Interviewer: What is the target, and where does the binder sit?

Designer: It is a MarR family transcriptional regulator for hemolysin from Paracoccus. The site is a largely hydrophobic helical surface with charged edges, which a 69-residue minibinder covers mainly with its second and third helices. The structures, and every verdict on stronger, weaker or unchanged binding, are computed rather than measured.

Interviewer: The target sequence is: MPDQSPIAATLFRLLKELRSNYDEQVRELGLSFSRARVLSALMRHEGGTQAELAQAMGIEAPSLKRQLDLLEAEGLVERRGLPGDARKRALFLTAQARALPITGYMDSIHEKLVEGFTPEEQARLHDALKRLADNAARMNQK

The starting binder is: PSPGDRLIRRLFAQFSTILDAFFRASYQILKRGIAEAERQGRRGRRAERRLRRIARDVLEFIHDLYGYN

The predicted pose of the binder on its target:
Amino acid sequence: MPDQSPIAATLFRLLKELRSNYDEQVRELGLSFSRARVLSALMRHEGGTQAELAQAMGIEAPSLKRQLDLLEAEGLVERRGLPGDARKRALFLTAQARALPITGYMDSIHEKLVEGFTPEEQARLHDALKRLADNAARMNQK
Amino acid sequence: PSPGDRLIRRLFAQFSTILDAFFRASYQILKRGIAEAERQGRRGRRAERRLRRIARDVLEFIHDLYGYN
């Protein structure tokens, strides 16, 4: 058995089910995973330059440029001049991109996953997962 | 520290949501299982390969969800 406990098995099953759900949504939208990643990263870095986004993503600028050009052509990304310096172009998600289920996937899936849990139950679950991670991290430091 | 360890630490500097905590806990448990399988030598080789595949899938999923390394 690769897992050490029913807890580990449950976590790995949840991981598999979340991955399948995400993959299905990307596939239904006709996006590549590369473009979905750009949308996710841009949601956290709106208003920044292409160079700043490439740094945040840890990828080469030409690779990012190609993906941004495709996303702009699809109406999912736009470039705007910055106030006071039109030569600098800032990147933004369009309203169309914001409406896509995968752009806010973590927030939307969180709501569904904790449906029926009280706020107290959610806090206990959060604490329990933090404690598991800390315990495992200590064992990994040996 | 491995590249995966640095990614996990960077992306989840704090446990902001239940899902953040879930991914960090899952990765740490996988890392422990891999280390245990390594200590078992030949007996643990099949388990080690399987756990490493799952850990790679976890890191790729995190990368897809957050969009950076």

What happens on changing the binder's histidine 63 to arginine?

Designer: The edit is predicted to destabilize the complex greatly. His63, on the third helix, lies against the target's Arg37 and hydrogen-bonds to it. The mutant has no reliable pose, so contacts cannot explain the loss.

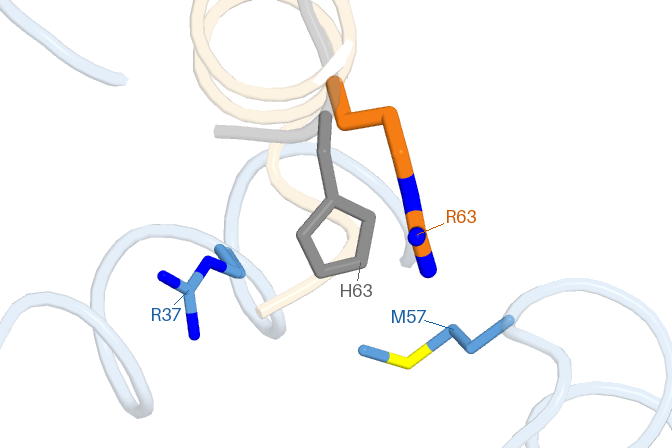
Histidine 63 to arginine, overlaid on the earlier pose near target Arg37 and Met57, with the old side chain gray, the new orange and target residues blue. The close-ups each come from a single predicted structure, whose polar contacts are dashed; the description keeps to bonds found in a majority of the models.

Interviewer: What about isoleucine 18 to phenylalanine with tyrosine 66 to histidine?

Designer: A large destabilization is predicted. Ile18 nestles among the target's His110, Gln122, Leu125 and His126, while the binder's Tyr66 meets target Arg44 and Met106. A ring at 18 may be too bulky, but the mutant cannot be placed confidently and neither edit is isolated.

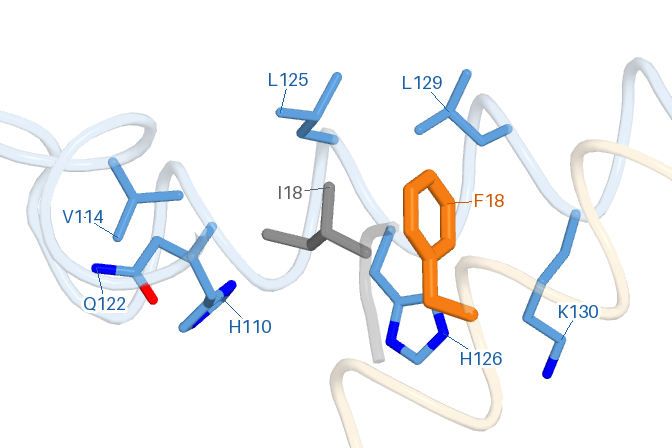
Isoleucine 18 to phenylalanine, overlaid on the earlier pose among target His110, Gln122, Leu125 and His126.

Interviewer: And leucine 30 to serine with leucine 51 to methionine?

Designer: This pair is predicted to destabilize the complex severely. The leucines touch the target's Phe12 and Pro2, respectively. Serine would offer Phe12 little hydrophobic surface, though the pose is uncertain and either edit could be responsible.

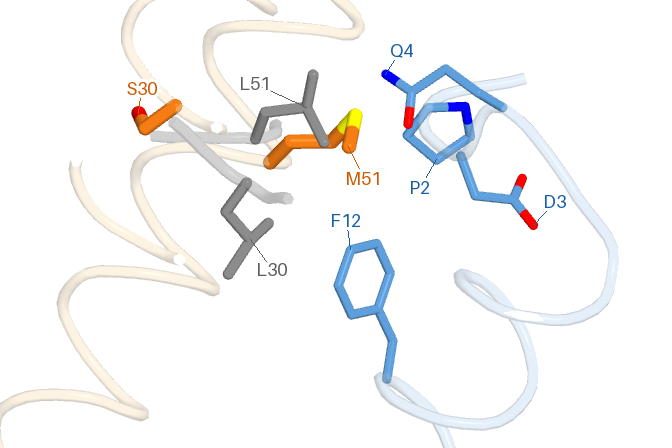
Leucine 30 to serine and leucine 51 to methionine, overlaid on the earlier pose near target Pro2 and Phe12.

Interviewer: How does leucine 30 to methionine fare alone?

Designer: The predicted complex is far less stable, with no dependable pose. Methionine is also hydrophobic, so I infer that leucine's branched shape matters, either against the target's Phe12 or within the binder.

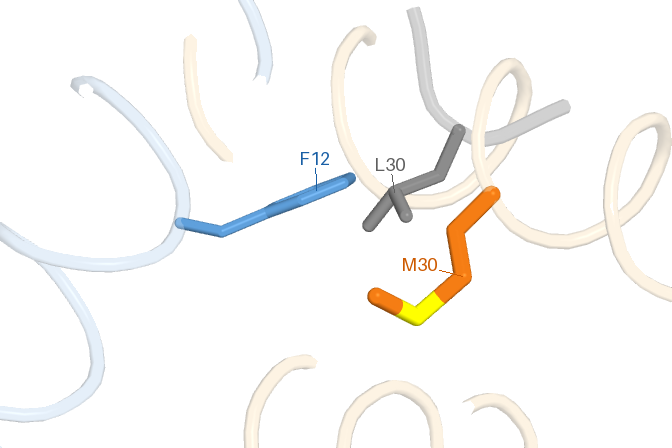
Leucine 30 to methionine beside target Phe12.

Interviewer: What does glutamine 28 to tryptophan do?

Designer: It is predicted to stabilize the complex, giving the best design so far. Gln28, on the second helix, touches the target's Ala136 and Ala137 and hydrogen-bonds to Asn140. Tryptophan keeps the alanine contacts and the backbone hydrogen bond, trading the other bond for packing against Asn140. Its broad ring plausibly suits the surface that small alanines leave open.

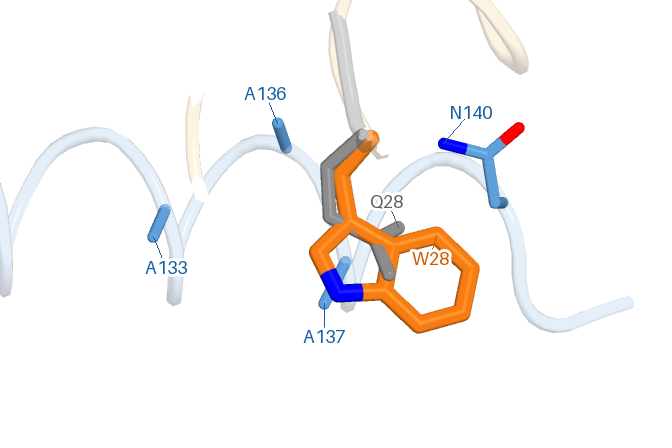
Glutamine 28 to tryptophan near target Ala136, Ala137 and Asn140.

Interviewer: With Trp28 carried forward, what about glutamine 40 to phenylalanine?

Designer: Predicted stability stays about level, so the edit is not kept. Gln40 grazes the target's Met1, whereas phenylalanine rests on its Pro2. Packing at this chain end apparently adds little.

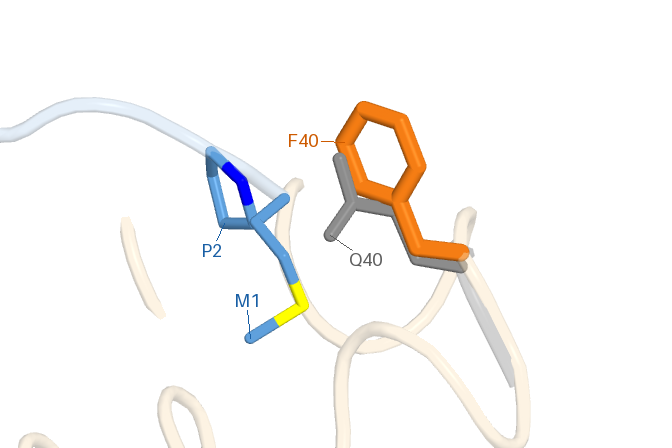
Glutamine 40 to phenylalanine near target Met1 and Pro2.

Interviewer: And tryptophan 28 to glutamine with phenylalanine 61 to leucine?

Designer: Together they are predicted to destabilize the complex sharply. Position 28 returns to its earlier contacts, presumably surrendering the gain. Leu61 reaches the target's Leu18, Arg19 and Tyr22 just as phenylalanine does, so its share is unclear.

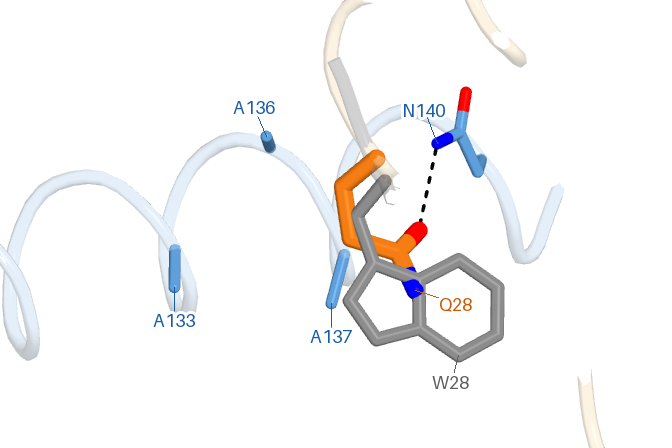
Tryptophan 28 to glutamine near target Ala136, Ala137 and Asn140.

Interviewer: What comes of alanine 25 to methionine?

Designer: The prediction is a much less stable complex. Ala25 sits against the target's Leu132 and Ala133. Methionine also reaches its Leu11 and Leu129, but the binder's Ile29 loses touch with target Leu132. The longer side chain probably crowds a snug fit.

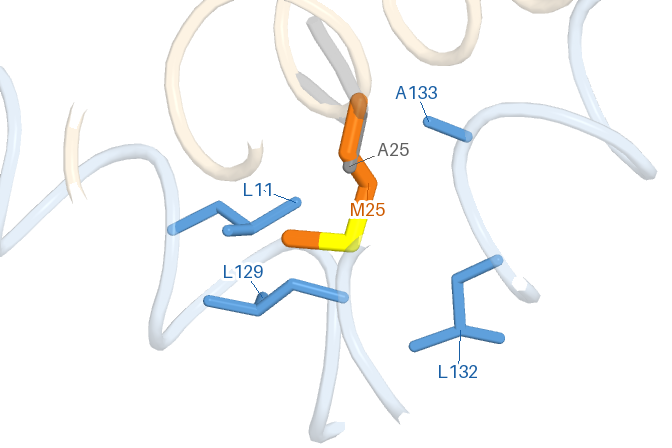
Alanine 25 to methionine among target Leu11, Leu129, Leu132 and Ala133.

Interviewer: How about arginine 50 to lysine?

Designer: Essentially no change is predicted, and arginine stays. Its salt bridge with the target's Asp3 dwindles to a glancing contact with lysine, while the binder's Leu65 gains a backbone hydrogen bond to target Arg44. The bridge seems dispensable.

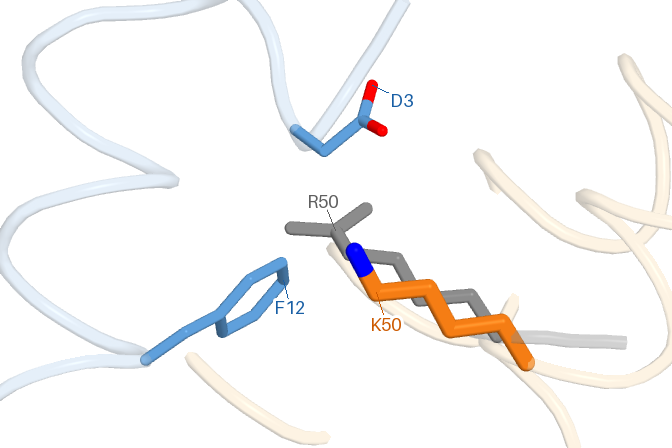
Arginine 50 to lysine near target Asp3 and Phe12.

Interviewer: And arginine 24 to isoleucine with lysine 31 to tyrosine?

Designer: They are predicted to destabilize the complex substantially. Ile24 still touches the target's Ala133 but cannot make arginine's salt bridge to Asp134. Tyr31 only brushes the target's Asn140, where lysine packs. Backbone hydrogen bonds to target His126 also disappear, so several losses may contribute.

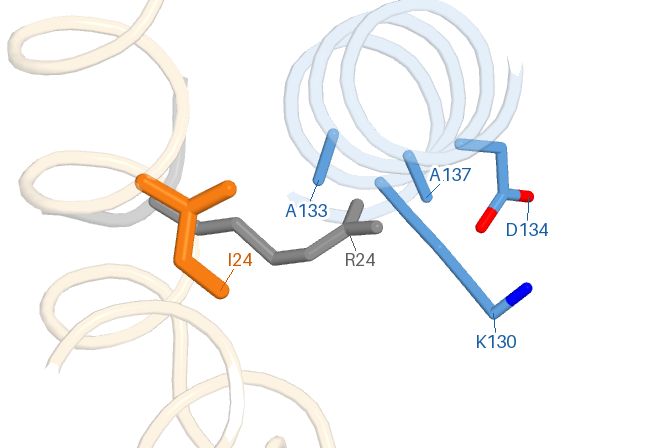
Arginine 24 to isoleucine near target Ala133 and Asp134.

Interviewer: What about leucine 30 to lysine with phenylalanine 61 to tyrosine?

Designer: Strong destabilization is predicted, without a trustworthy pose. Lysine would bring a charge to the target's Phe12, and tyrosine adds a hydroxyl to a ring lodged against its Leu18, Arg19 and Tyr22. Either polar group could be costly to bury.

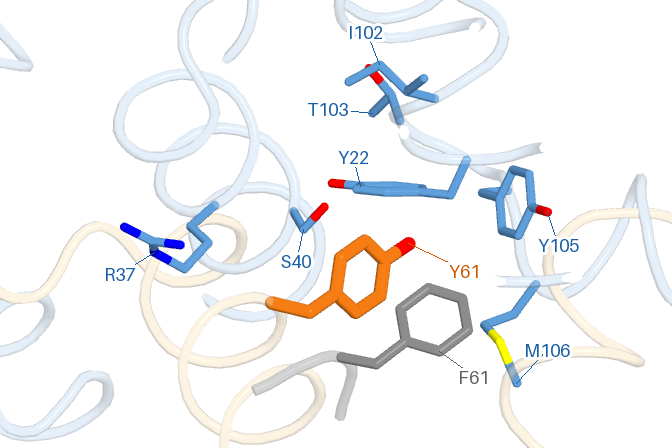
Phenylalanine 61 to tyrosine, overlaid on the earlier pose near target Tyr22, Tyr105 and Met106.

Interviewer: How do arginine 32 to valine and tyrosine 68 to valine fare?

Designer: They are predicted to stabilize the complex, and both join the best design so far. Arg32 touches the target's Met139 and makes a backbone hydrogen bond to Asn140. Val32 lies against target Ala136 and Met139, a patch that may prefer a compact hydrophobic partner. Position 68, in a loop, skims the target's Ala56 and Met57 before and after. The credit cannot be divided.

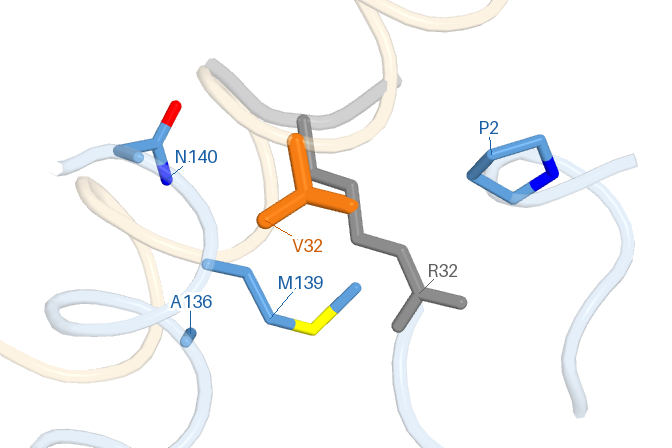
Arginine 32 to valine near target Ala136, Met139 and Asn140.

Interviewer: And isoleucine 18 to asparagine with phenylalanine 61 to glutamine?

Designer: This mutant is predicted to destabilize the complex heavily, and its placement is uncertain. Polar amides replace side chains that meet the target's Leu125 and Leu18, respectively, which likely weakens hydrophobic packing.

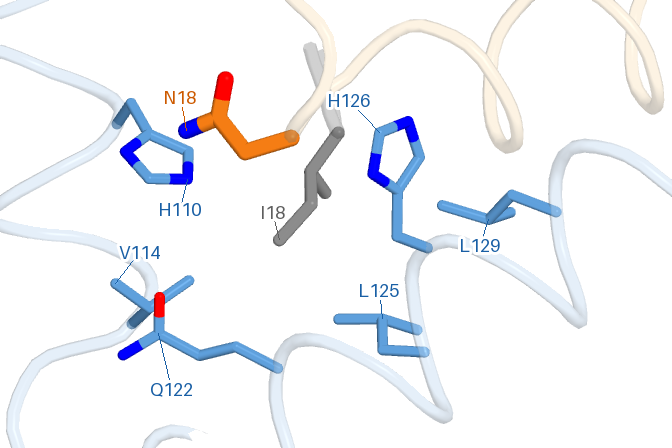
Isoleucine 18 to asparagine, overlaid on the earlier pose among target His110, Leu125 and His126.

Interviewer: What about tryptophan 28 to glutamate with alanine 47 to arginine?

Designer: The predicted effect is roughly neutral, and neither is kept. Glu28 swaps packing against the target's Asn140 for a hydrogen bond. Ala47 hardly reaches target Met1, whereas arginine rests against it and forms a salt bridge with Asp3. A gain there might offset losing the ring.

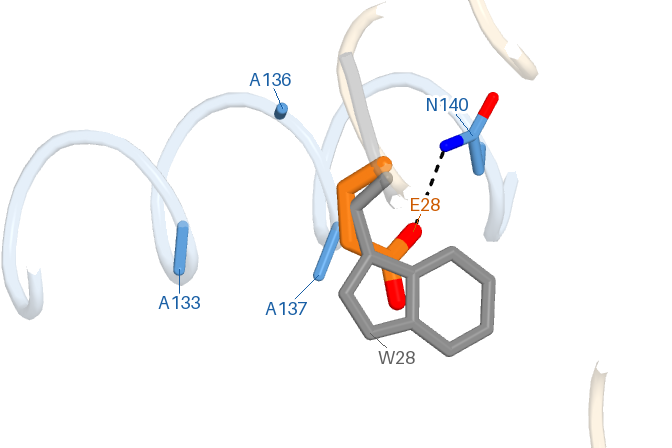
Tryptophan 28 to glutamate near target Ala136, Ala137 and Asn140.

Interviewer: And phenylalanine 22 to isoleucine with histidine 63 to arginine?

Designer: The pair is predicted to stabilize the complex, and both carry forward. Ile22 retains the target's Leu11, Leu14 and Leu15 and exchanges Leu18 for Leu129, perhaps fitting that cluster more comfortably. Arg63 lies along target Arg37, which His63 scarcely touches in this background. Arg63 alone fares badly in the starting binder, so either Ile22 outweighs it or its effect depends on the surrounding sequence.

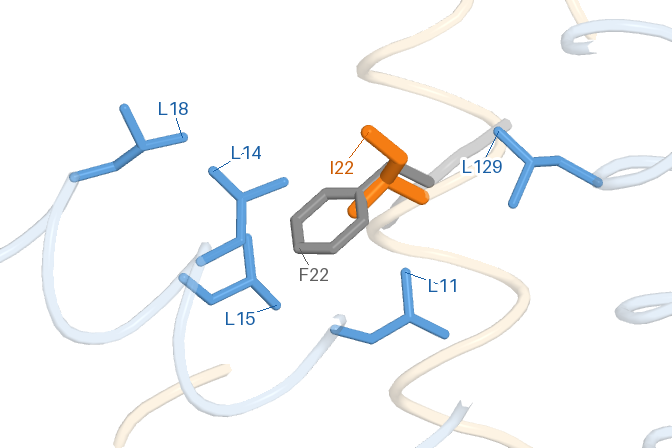
Phenylalanine 22 to isoleucine among target Leu11, Leu14, Leu15, Leu18 and Leu129.

Interviewer: What happens with isoleucine 18 to asparagine and leucine 51 to proline?

Designer: A major destabilization is predicted. Asn18 hydrogen-bonds to the backbone of the target's Gln122 and His126 but loses the packing against His110 and Leu125. Pro51 gives up a faint contact with target Asp3 and may distort the third helix. Either could account for the result.

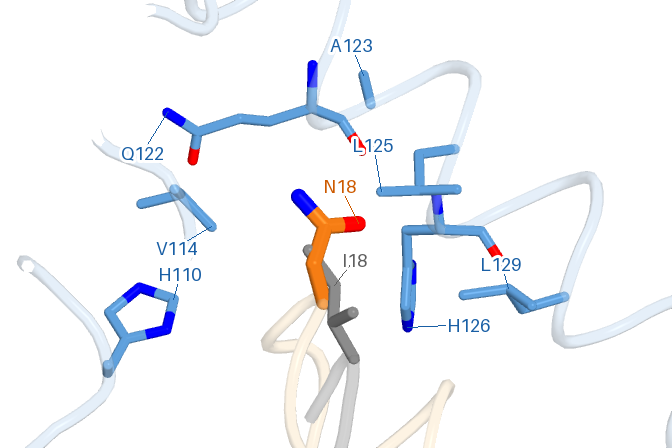
Isoleucine 18 to asparagine near target His110, Gln122, Leu125 and His126.

Interviewer: Which design is best overall?

Designer: The one carrying Ile22, Trp28, Val32, Arg63 and Val68. Its interface is confidently modelled, and its complex is predicted to be far more stable than the starting one.

Its sequence is: PSPGDRLIRRLFAQFSTILDAIFRASYWILKVGIAEAERQGRRGRRAERRLRRIARDVLEFIRDLYGVN

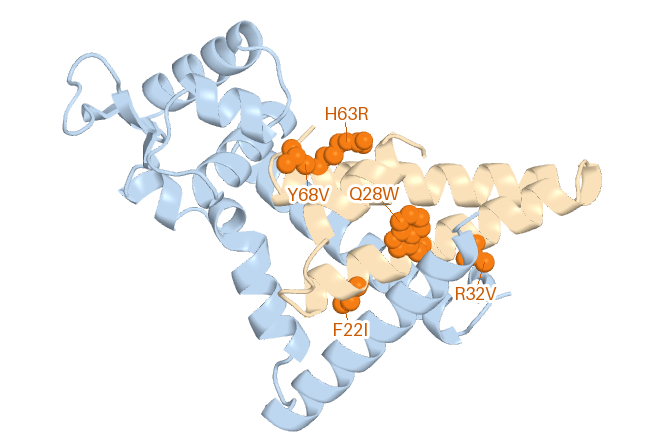
The whole final complex, with the target pale blue, the binder pale orange and side chains that differ from the start as orange spheres.

Interviewer: So what does this target want from a binder?

Designer: The predictions favor a second helix with closely fitted hydrophobic side chains: isoleucines at 18 and 22 against the target's leucines, a small alanine at 25, and leucine at 30 against its Phe12. They also favor a broad ring at 28 and a compact valine at 32 around target Ala136. On the third helix, they favor keeping Phe61 against the target's Leu18 and Tyr22. Charges complete the modelled interface, with binder Arg24 pairing with target Asp134, and binder Glu60 and Asp64 with target Arg37.

They disfavor bulk at 25, replacing Leu30, polar groups at 18 or 61, and proline within the third helix. The preferences at 25, 28 and 30 rest on single edits; the others come from paired edits or contacts alone and are less certain.